The target is a protozoan/cyanobacterial globin family protein from Gammaproteobacteria.

Target sequence: MLKKCFSYCAALLLLTACATSTERTLYNKLGGEPGVEKIVTNLVQNIGHDEQIFHYFAEANVTRFKEHLAWHLCDISDGPCTYTGDTMQLIHDGMTINERDFNHMVDLLIEAMYEADVPHHIQNQLLARLAPMRKDIIYR

Starting nanobody, numbered sequentially along the chain: QVQLQESGGGLVQPGGSLRLSCAASGTLSDLFIMGWYRQAPGKERELVASINSGDFTNYAESVEGRFTISRDNVKNTLYLQMNSLKPEDTAMYYCRDMLTDSWGQGTQVTVSS

Co-folded model of the target and the binder:
Amino acid sequence: MLKKCFSYCAALLLLTACATSTERTLYNKLGGEPGVEKIVTNLVQNIGHDEQIFHYFAEANVTRFKEHLAWHLCDISDGPCTYTGDTMQLIHDGMTINERDFNHMVDLLIEAMYEADVPHHIQNQLLARLAPMRKDIIYR
Amino acid sequence: QVQLQESGGGLVQPGGSLRLSCAASGTLSDLFIMGWYRQAPGKERELVASINSGDFTNYAESVEGRFTISRDNVKNTLYLQMNSLKPEDTAMYYCRDMLTDSWGQGTQVTVSS
């Protein structure tokens, strides 16, 4: 009787420990690879319906933009990625993005995360990790 | 993969009009951002006009007020209405789908007296 009760408790503890260890990164809270892919896809769709900033993409490779953004988001959210693409300064060199357009891009990203069912507090964590890059993007 | 085919170019007198068409074929039925570009001999290719899925448009300063970009989502066709044509509008005109970075082969527009 006592041995059987011990065995069931040990098995339950092992199952709960395994489940909880995989969900701690921001990357996993964003939904992992499928979640990041959804956010990036939604962002591109939002840009495609936007009046203010879509013109920046007239000289862009949108497929490369999607791939590199997904790669970058994976890295900064502690996913299993190391971003080794061009720096934000180099990418935005010559684009002369002003503060209004930068803030609008951030608004489109927020909407993209909402449409991907990302909880608001998780959205804020990602935005906080992206915030230091603002100085590398505007007025370049 | 999207395939793009331009048509509607030709020879026209200064002050005349042309309407270019770009037929899109393939599985893409919701065009993302599309544009008309032009390249005159010895010059770099330049953006003339662009339109997005929300029907917002952008024009080069040199053509604003004279050219109108539009599209028909049922026909998957992009248009460029060119009015008040000038000799400096002479170029090969290309359409582009920015999602797939697909280009048509071009249609020649020649404005000459």
């Amino acid at each position: 009787m006592l041995k059987k009760c011990f065995s069931y408790c040990a098995a339950l503890l092992l199952l709960t420990a395994c489940a909880t260890s995989t969900e701690r990164t921001l990357y996993n809270k964003l939904g992992g690879e499928p979640g990041v892919e959804k956010i990036v896809t939604n962002l591109v769709q939002n840009i495609g319906h936007d009046e203010q900033i879509f013109h920046y993409f007239a000289e862009a490779n949108v497929t490369r933009f999607k791939e590199h953004l997904a790669w970058h988001l994976c890295d900064i959210s502690d996913g299993p990625c190391t971003y080794t693409g061009d720096t934000m300064q180099l990418i935005h060199d010559g684009m002369t993005i002003n503060e209004r357009d930068f803030n609008h891009m951030v608004d489109l990203l927020i909407e993209a995360m909402y449409e991907a069912d990302v909880p608001h507090h998780i959205q804020n964590q990602l935005l906080a990790r992206l915030a230091p890059m603002r100085k590398d993007i505007i007025y370049r | 993969q999207v395939q793009l085919q331009e048509s509607g170019g030709g020879l026209v007198q200064p002050g005349g009009s042309l309407r270019l068409s770009c037929a899109a074929s393939g599985t893409l039925s919701d065009l993302f951002i599309m544009g008309w570009y032009r390249q005159a001999p010895g010059k770099e290719r330049e953006l003339v006009a662009s339109i997005n899925s929300g029907d917002f448009t952008n024009y080069a300063e040199s053509v604003e007020g004279r050219f109108t970009i539009s599209r028909d989502n049922v026909k998957n066709t992009l248009y460029l209405q060119m009015n008040s044509l000038k000799p400096e509008d002479t170029a090969m005109y290309y359409c582009r789908d920015m999602l797939t970075d697909s280009w048509g082969q071009g249609t020649q527009v020649t404005v000459s007296s």

Every structure here is computed, and every outcome is inferred from those models rather than measured.

What do the swaps S50N/F56I/R96N/L99I do to the starting design, our first parent? The candidate scores far below it. In the parent, binder Phe56 lies against target His49, Asp50 and Glu51, while binder Arg96 hydrogen-bonds to the target backbone at Ala58 and Ala60. The candidate has no reliable pose. Losing the ring and arginine's reach may matter, but no single swap can be blamed.

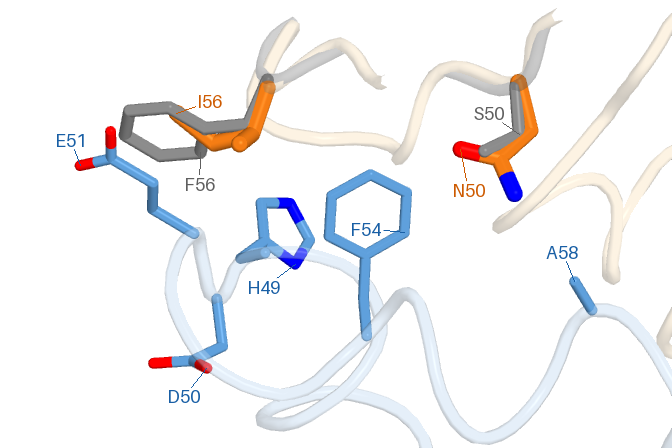
F56I and S50N are laid onto the parent's pose near target His49, Asp50, Glu51 and Phe54, with old side chains gray, new ones orange and target residues blue. The close-ups each come from a single predicted structure, whose polar contacts are dashed; the text follows the consensus of the predictions, so the two can differ.

How does S50G/N58H/R96T fare? It also scores far below the parent. Binder Ser50 and Asn58 only graze target Phe54, so the clearest contacts at stake are the hydrogen bonds from binder Arg96. Threonine is probably too short to make them, though there is no dependable pose to check.

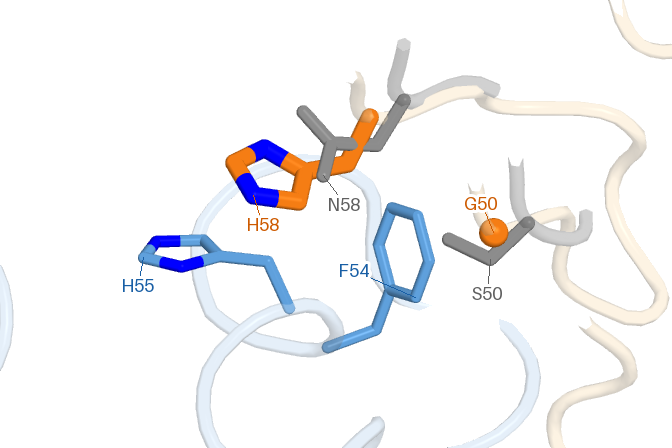
N58H and S50G appear beside target Phe54 and His55.

What about N52K alone? This candidate scores far below the parent. Binder Asn52 hydrogen-bonds to the target backbone at Gly48 and Asp50 and nestles against target His49 and Phe54. With lysine, the nanobody cannot be placed with confidence, which suggests that a long, charged chain cannot stand in for a compact amide so close to the backbone.

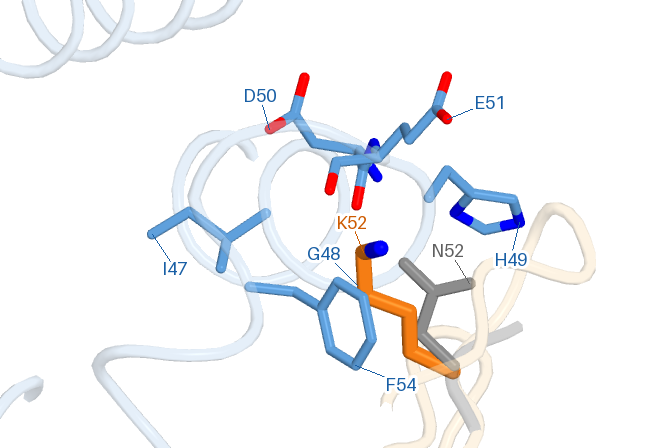
N52K is overlaid on the parent's pose among target Gly48, His49, Asp50 and Phe54.

Where does S50N/N52D/F56Y land? It scores far below the parent, with no settled pose. Aspartate keeps the shape of binder Asn52, but its side chain cannot donate a hydrogen bond, and it brings negative charge near target Asp50 and Glu51. That is a plausible cause, although the other swaps may contribute.

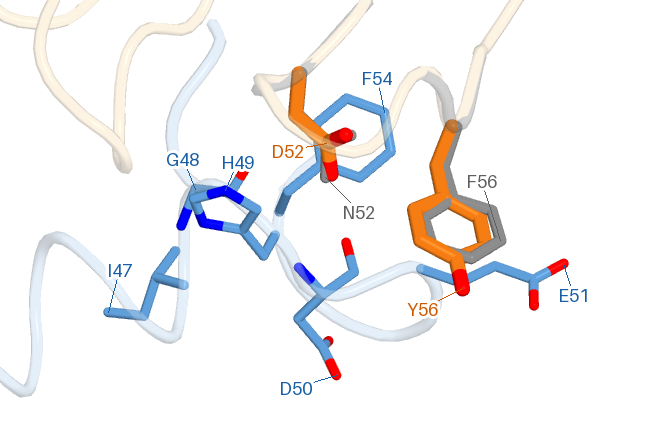
N52D and F56Y are set on the parent's pose near target Gly48, Asp50, Glu51 and Phe54.

What follows from I33S/S50N/S53G/G54R? The result scores far below the parent. Binder Ile33 rests on target Phe54, and the backbones of binder Ser53 and Gly54 bond to that of target Gly48. The candidate's placement is uncertain. Serine offers less nonpolar surface than isoleucine, and shifting a glycine within CDR2 may change the loop's shape.

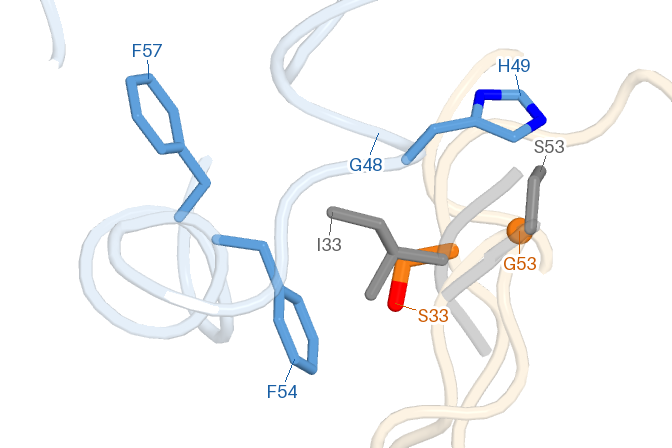
S53G and I33S are shown with target Gly48, His49, Phe54 and Phe57.

How does F32W/I33L/S53L/G54Q compare? It scores far below the parent. Binder Phe32 starts out against target Val44, Gly48 and Val62, and these swaps enlarge both that residue and the CDR2 turn beside target Gly48. Crowding is a reasonable guess, but no trustworthy pose emerges to confirm it.

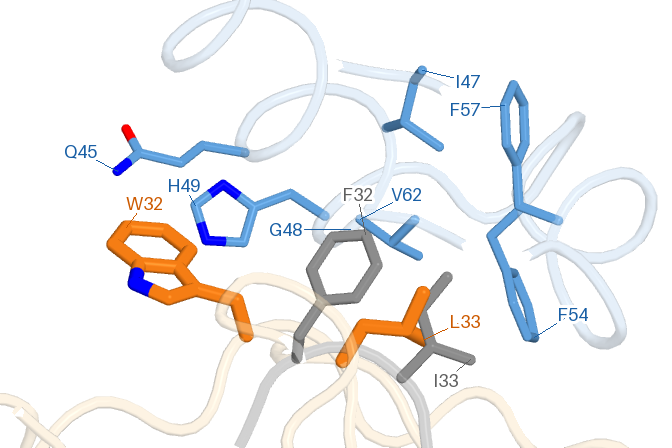
F32W and I33L appear near target Gly48, Phe54, Phe57 and Val62.

What happens with F56L/T57I/N58L/L99M? The candidate scores far below the parent and lacks a convincing pose. Binder Phe56 gives up its ring beside target His49, Asp50 and Glu51, while binder Thr57 and Asn58, which brush target Phe54, become nonpolar. Simply adding hydrophobic side chains near that phenylalanine does not seem sufficient.

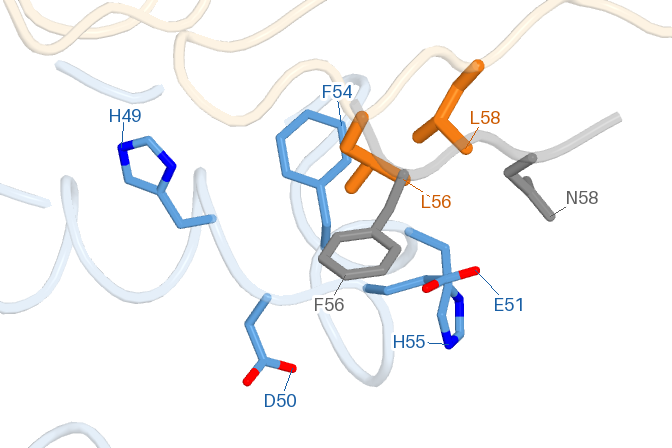
F56L and N58L are drawn with target His49, Glu51, Phe54 and His55.

What does L31V/G54R/N58H/L99M do? It scores above the parent and takes its place. Binder Leu31 had no steady contact, whereas Val31 sits against target Gln45, Gly48 and His49. Binder Arg54 leans on target His49, binder His58 turns a glancing touch into packing against target Phe54 and His55, and binder Met99 meets target Val62 where leucine had a backbone bond to target Thr63.

Binder positions 53 and 54 lose their backbone bonds to target Gly48, but binder Asn52 and Ser53 gain hydrogen bonds to target His49. Broader packing may explain the gain, though no swap is isolated. G54R, N58H and L99M each appeared in a losing candidate, so a group's result need not apply to its members.

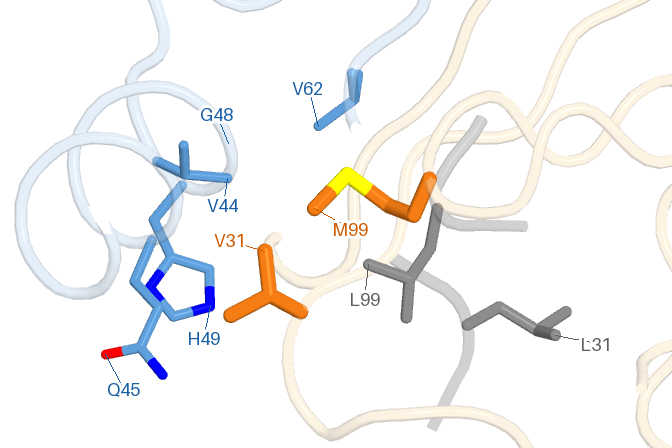
L31V and L99M are shown near target Gln45, Gly48, His49 and Val62, with the old binder laid onto the new pose.

How does this new parent respond to D101T? The candidate scores far below it and has no reliable pose. Binder Asp101 only skims target Asn61, so the contacts do not explain so large a drop. Aspartate may help hold CDR3 in shape.

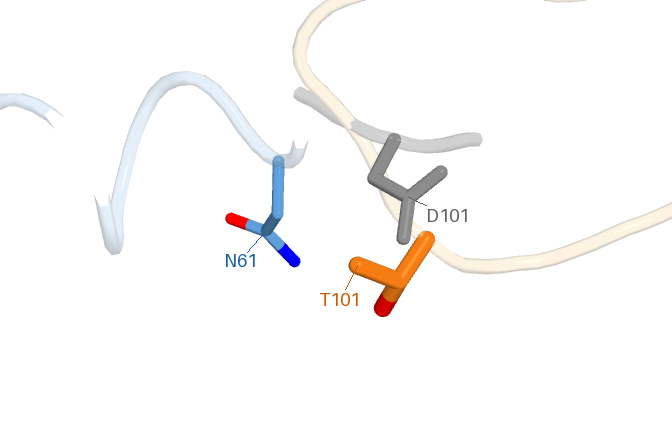
D101T is overlaid on the parent's pose beside target Asn61.

What comes of V31P/I51V/R54N/F56L? This combination scores far below the parent, and its placement is unresolved. It alters binder Val31 and Arg54, both against target His49, and binder Phe56, now against target Glu51 and Phe54. Proline could distort CDR1, while the smaller asparagine and leucine could cover less of the target.

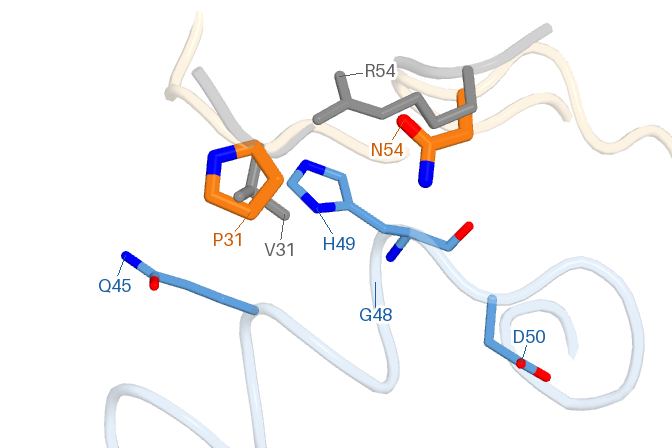
V31P and R54N are set on the parent's pose near target Gln45, Gly48 and His49.

And F32N by itself? It scores above the parent and is carried forward. Although binder Phe32 touched the target in the starting design, it has no steady contact in this parent, and neither does Asn32. The gain belongs to this swap, but its contacts offer no reason for it. Perhaps a small polar residue suits the loop better once the ring is idle.

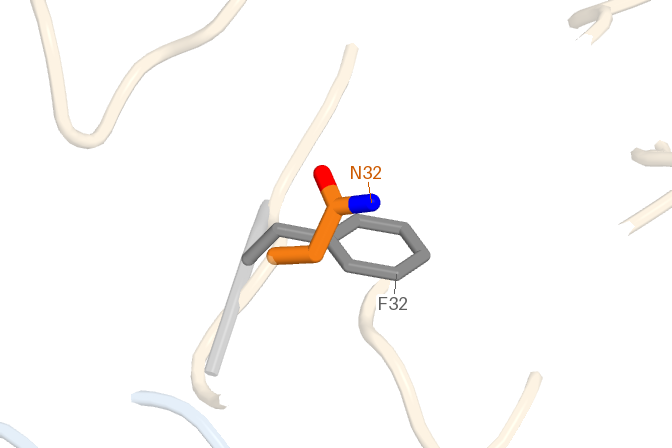
F32N is shown with no target residue close enough to draw.

What is the effect of M99V? The candidate scores below the parent. Binder Met99 presses against target Val62, whereas valine only grazes target Val62 and Thr63. Binder Val31 also loses contact with target Gly48 and His49. Methionine's longer, flexible chain probably supplies reach that helps seat the rest of the nanobody.

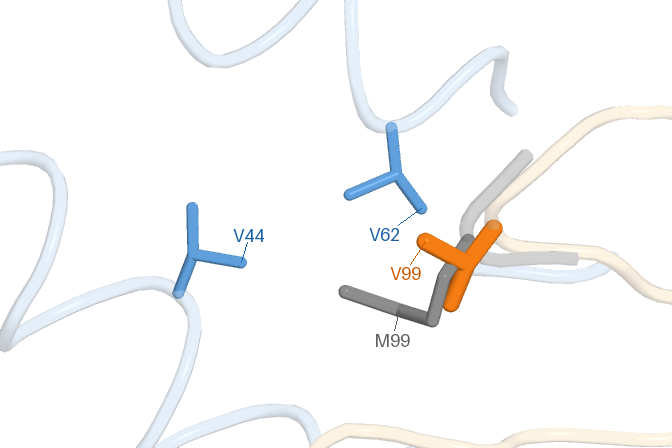
M99V appears with target Val44 and Val62.

Where does D30W/V31I/S53L/R54N fall? It scores far below the parent, without a dependable pose. All these binder positions border target His49. Leucine cannot make the side-chain hydrogen bond available to serine, and tryptophan and isoleucine add bulk, so the fit around that histidine may be disturbed from several sides.

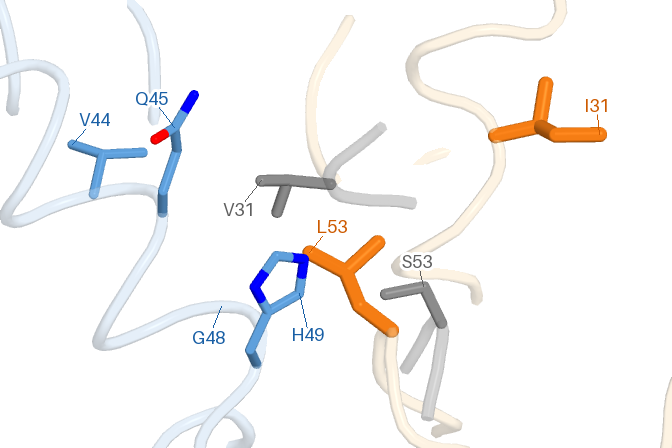
V31I and S53L are laid onto the parent's pose near target Gln45, Gly48 and His49.

How about S50H/I51Y/F56Y? It scores far below the parent. Binder His50 gains a hydrogen bond to the backbone of target Gly48 and packs against target Phe54, and binder Tyr56 bonds to target Glu51, while binder Tyr51 makes no steady contact. But the pose shifts: binder Val31 leaves target Gly48 and His49, and binder Ile33 leaves target Phe54. The new contacts apparently do not repay the lost packing.

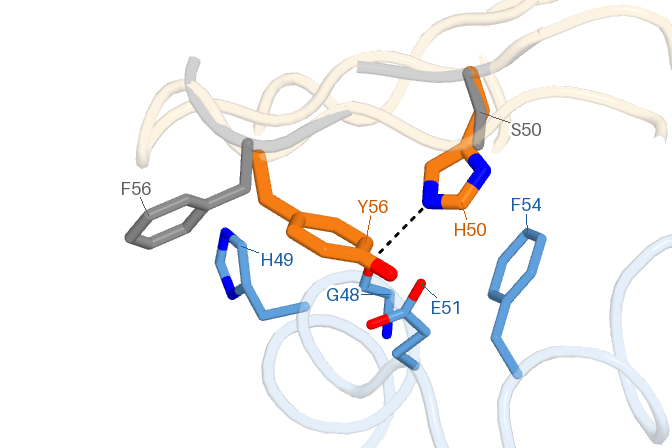
F56Y and S50H are shown by target Gly48, His49, Glu51 and Phe54, with the old binder laid onto the new pose.

What do we get from I33V/R54Y/D101N? We get a candidate that scores far below the parent and cannot be placed reliably. In this parent, binder Ile33 touches target Gly48, Phe54 and Phe57, binder Arg54 lies on target His49, and binder Asp101 hydrogen-bonds to target Asn61. Losing either charged side chain might matter, but the effects cannot be separated.

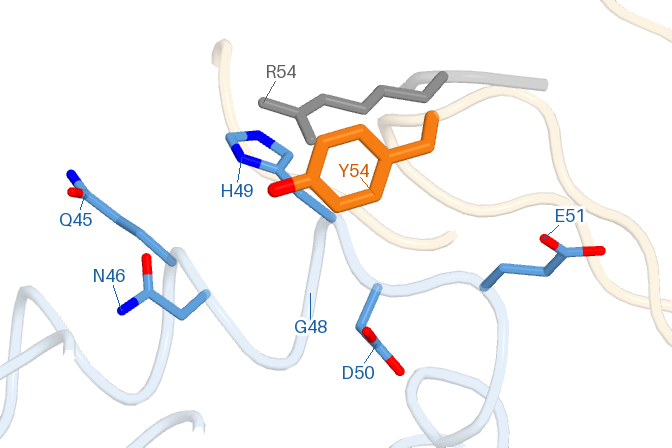
R54Y is overlaid on the parent's pose near target Gly48, His49, Asp50 and Glu51.

How does I33M/R54I/R96L/D101S turn out? It scores far below the parent, again with no settled pose. It changes the same positions and also removes binder Arg96, whose bonds to the target backbone at Ala58 and Ala60 a leucine side chain cannot make. Stripping polar contacts from CDR3 is one possible cause.

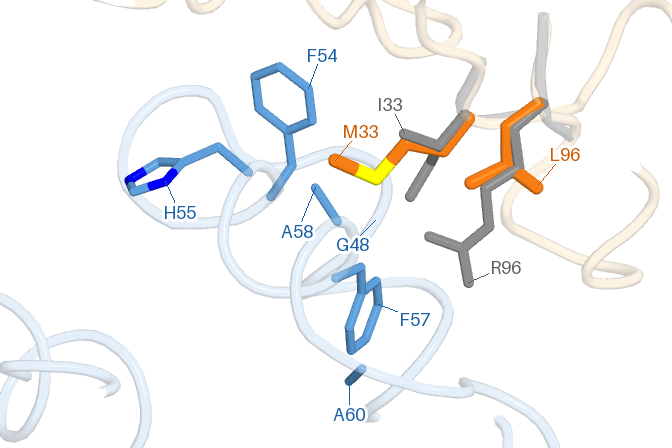
I33M and R96L are set on the parent's pose near target Phe54, Phe57, Ala58 and Ala60.

What does I33V/I51M/M98V bring? It scores above the parent and replaces it. Binder Val33 keeps only target Phe54, which binder Met51 merely brushes, as isoleucine did. Binder Val98 adds target Phe57 to the existing contact with target Ala58. Binder Met99 also reaches target Phe57 and binder Leu47 meets target Glu59, although binder Asp101 loses its bond to target Asn61. Together, the smaller valines may let this nonpolar patch fit more closely.

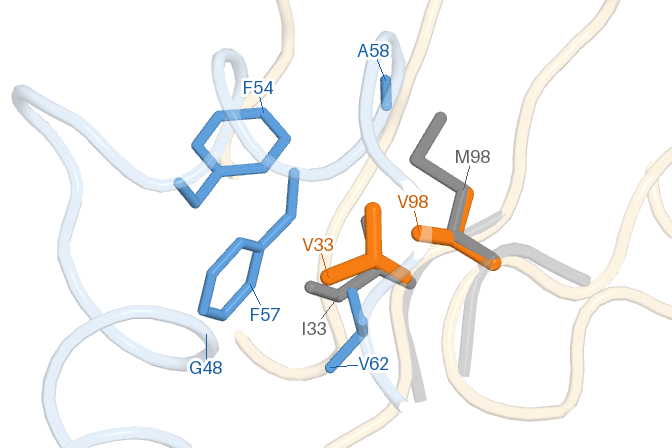
I33V and M98V appear with target Phe54, Phe57, Ala58 and Val62.

What happens with R54S/R96L/V98I? The candidate scores far below the parent. Binder Ile98 retains target Phe57 and Ala58, but binder Ser54 hardly reaches target His49, and binder Leu96 loses the bonds to target Ala58 and Ala60. Binder Leu47 also leaves target Glu59. A new bond from binder Asn52 to the backbone of target Asp50 does not appear to compensate, and the missing arginines are the likeliest cause.

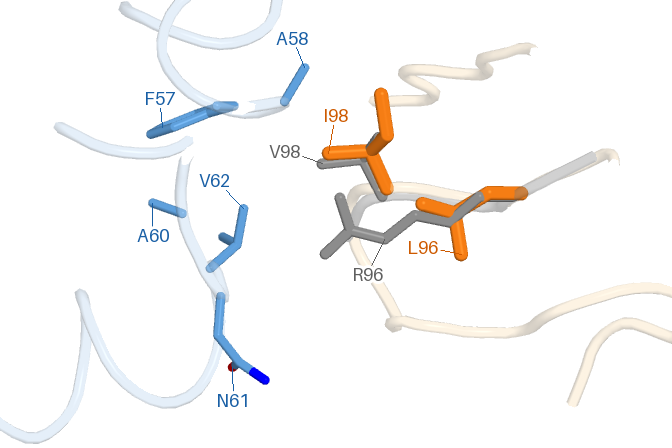
V98I and R96L are drawn with target Phe57, Ala58, Ala60 and Val62.

The best design overall therefore carries L31V/F32N/I33V/I51M/G54R/N58H/M98V/L99M. It scores far above the start, and its interface is predicted with confidence.

Final sequence: QVQLQESGGGLVQPGGSLRLSCAASGTLSDVNVMGWYRQAPGKERELVASMNSRDFTHYAESVEGRFTISRDNVKNTLYLQMNSLKPEDTAMYYCRDVMTDSWGQGTQVTVSS

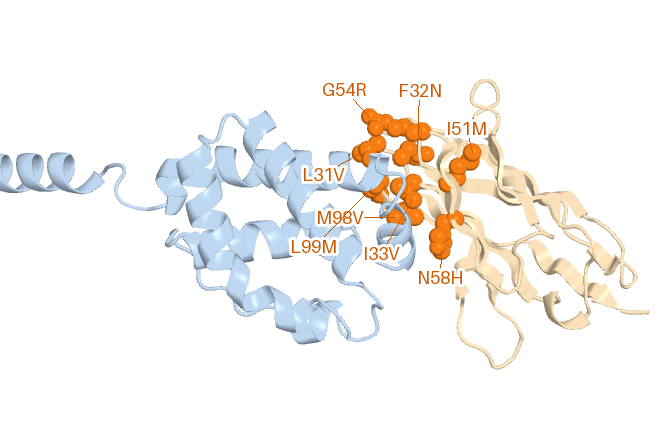
The whole final complex shows the target in pale blue and the binder in pale orange, with side chains that differ from the start as orange spheres.

So what does this target want from a binder? Around target Gly48 and His49, the predictions favor compact nonpolar packing from binder Val31, small hydrogen-bonding side chains at Asn52 and Ser53, and the long chain of Arg54. They favor surrounding target Phe54 with binder Val33 and the rings of Phe56 and His58. Along target Phe57 to Val62, they favor nonpolar packing from binder Leu47, Val98 and the longer Met99, with binder Tyr37 and Arg96 bonding to the target backbone. Just off the interface, binder position 32 does better as asparagine than as phenylalanine.

The clearest swaps to avoid, each tested alone, are N52K, D101T and, less severely, M99V. Every candidate that replaces binder Ser50, Ser53, Phe56 or Arg96 also scores far below its parent, though always alongside other swaps. Overall, the predictions favor keeping the bonds from binder Asn52 and Arg96 to the target backbone and improving the packing around them.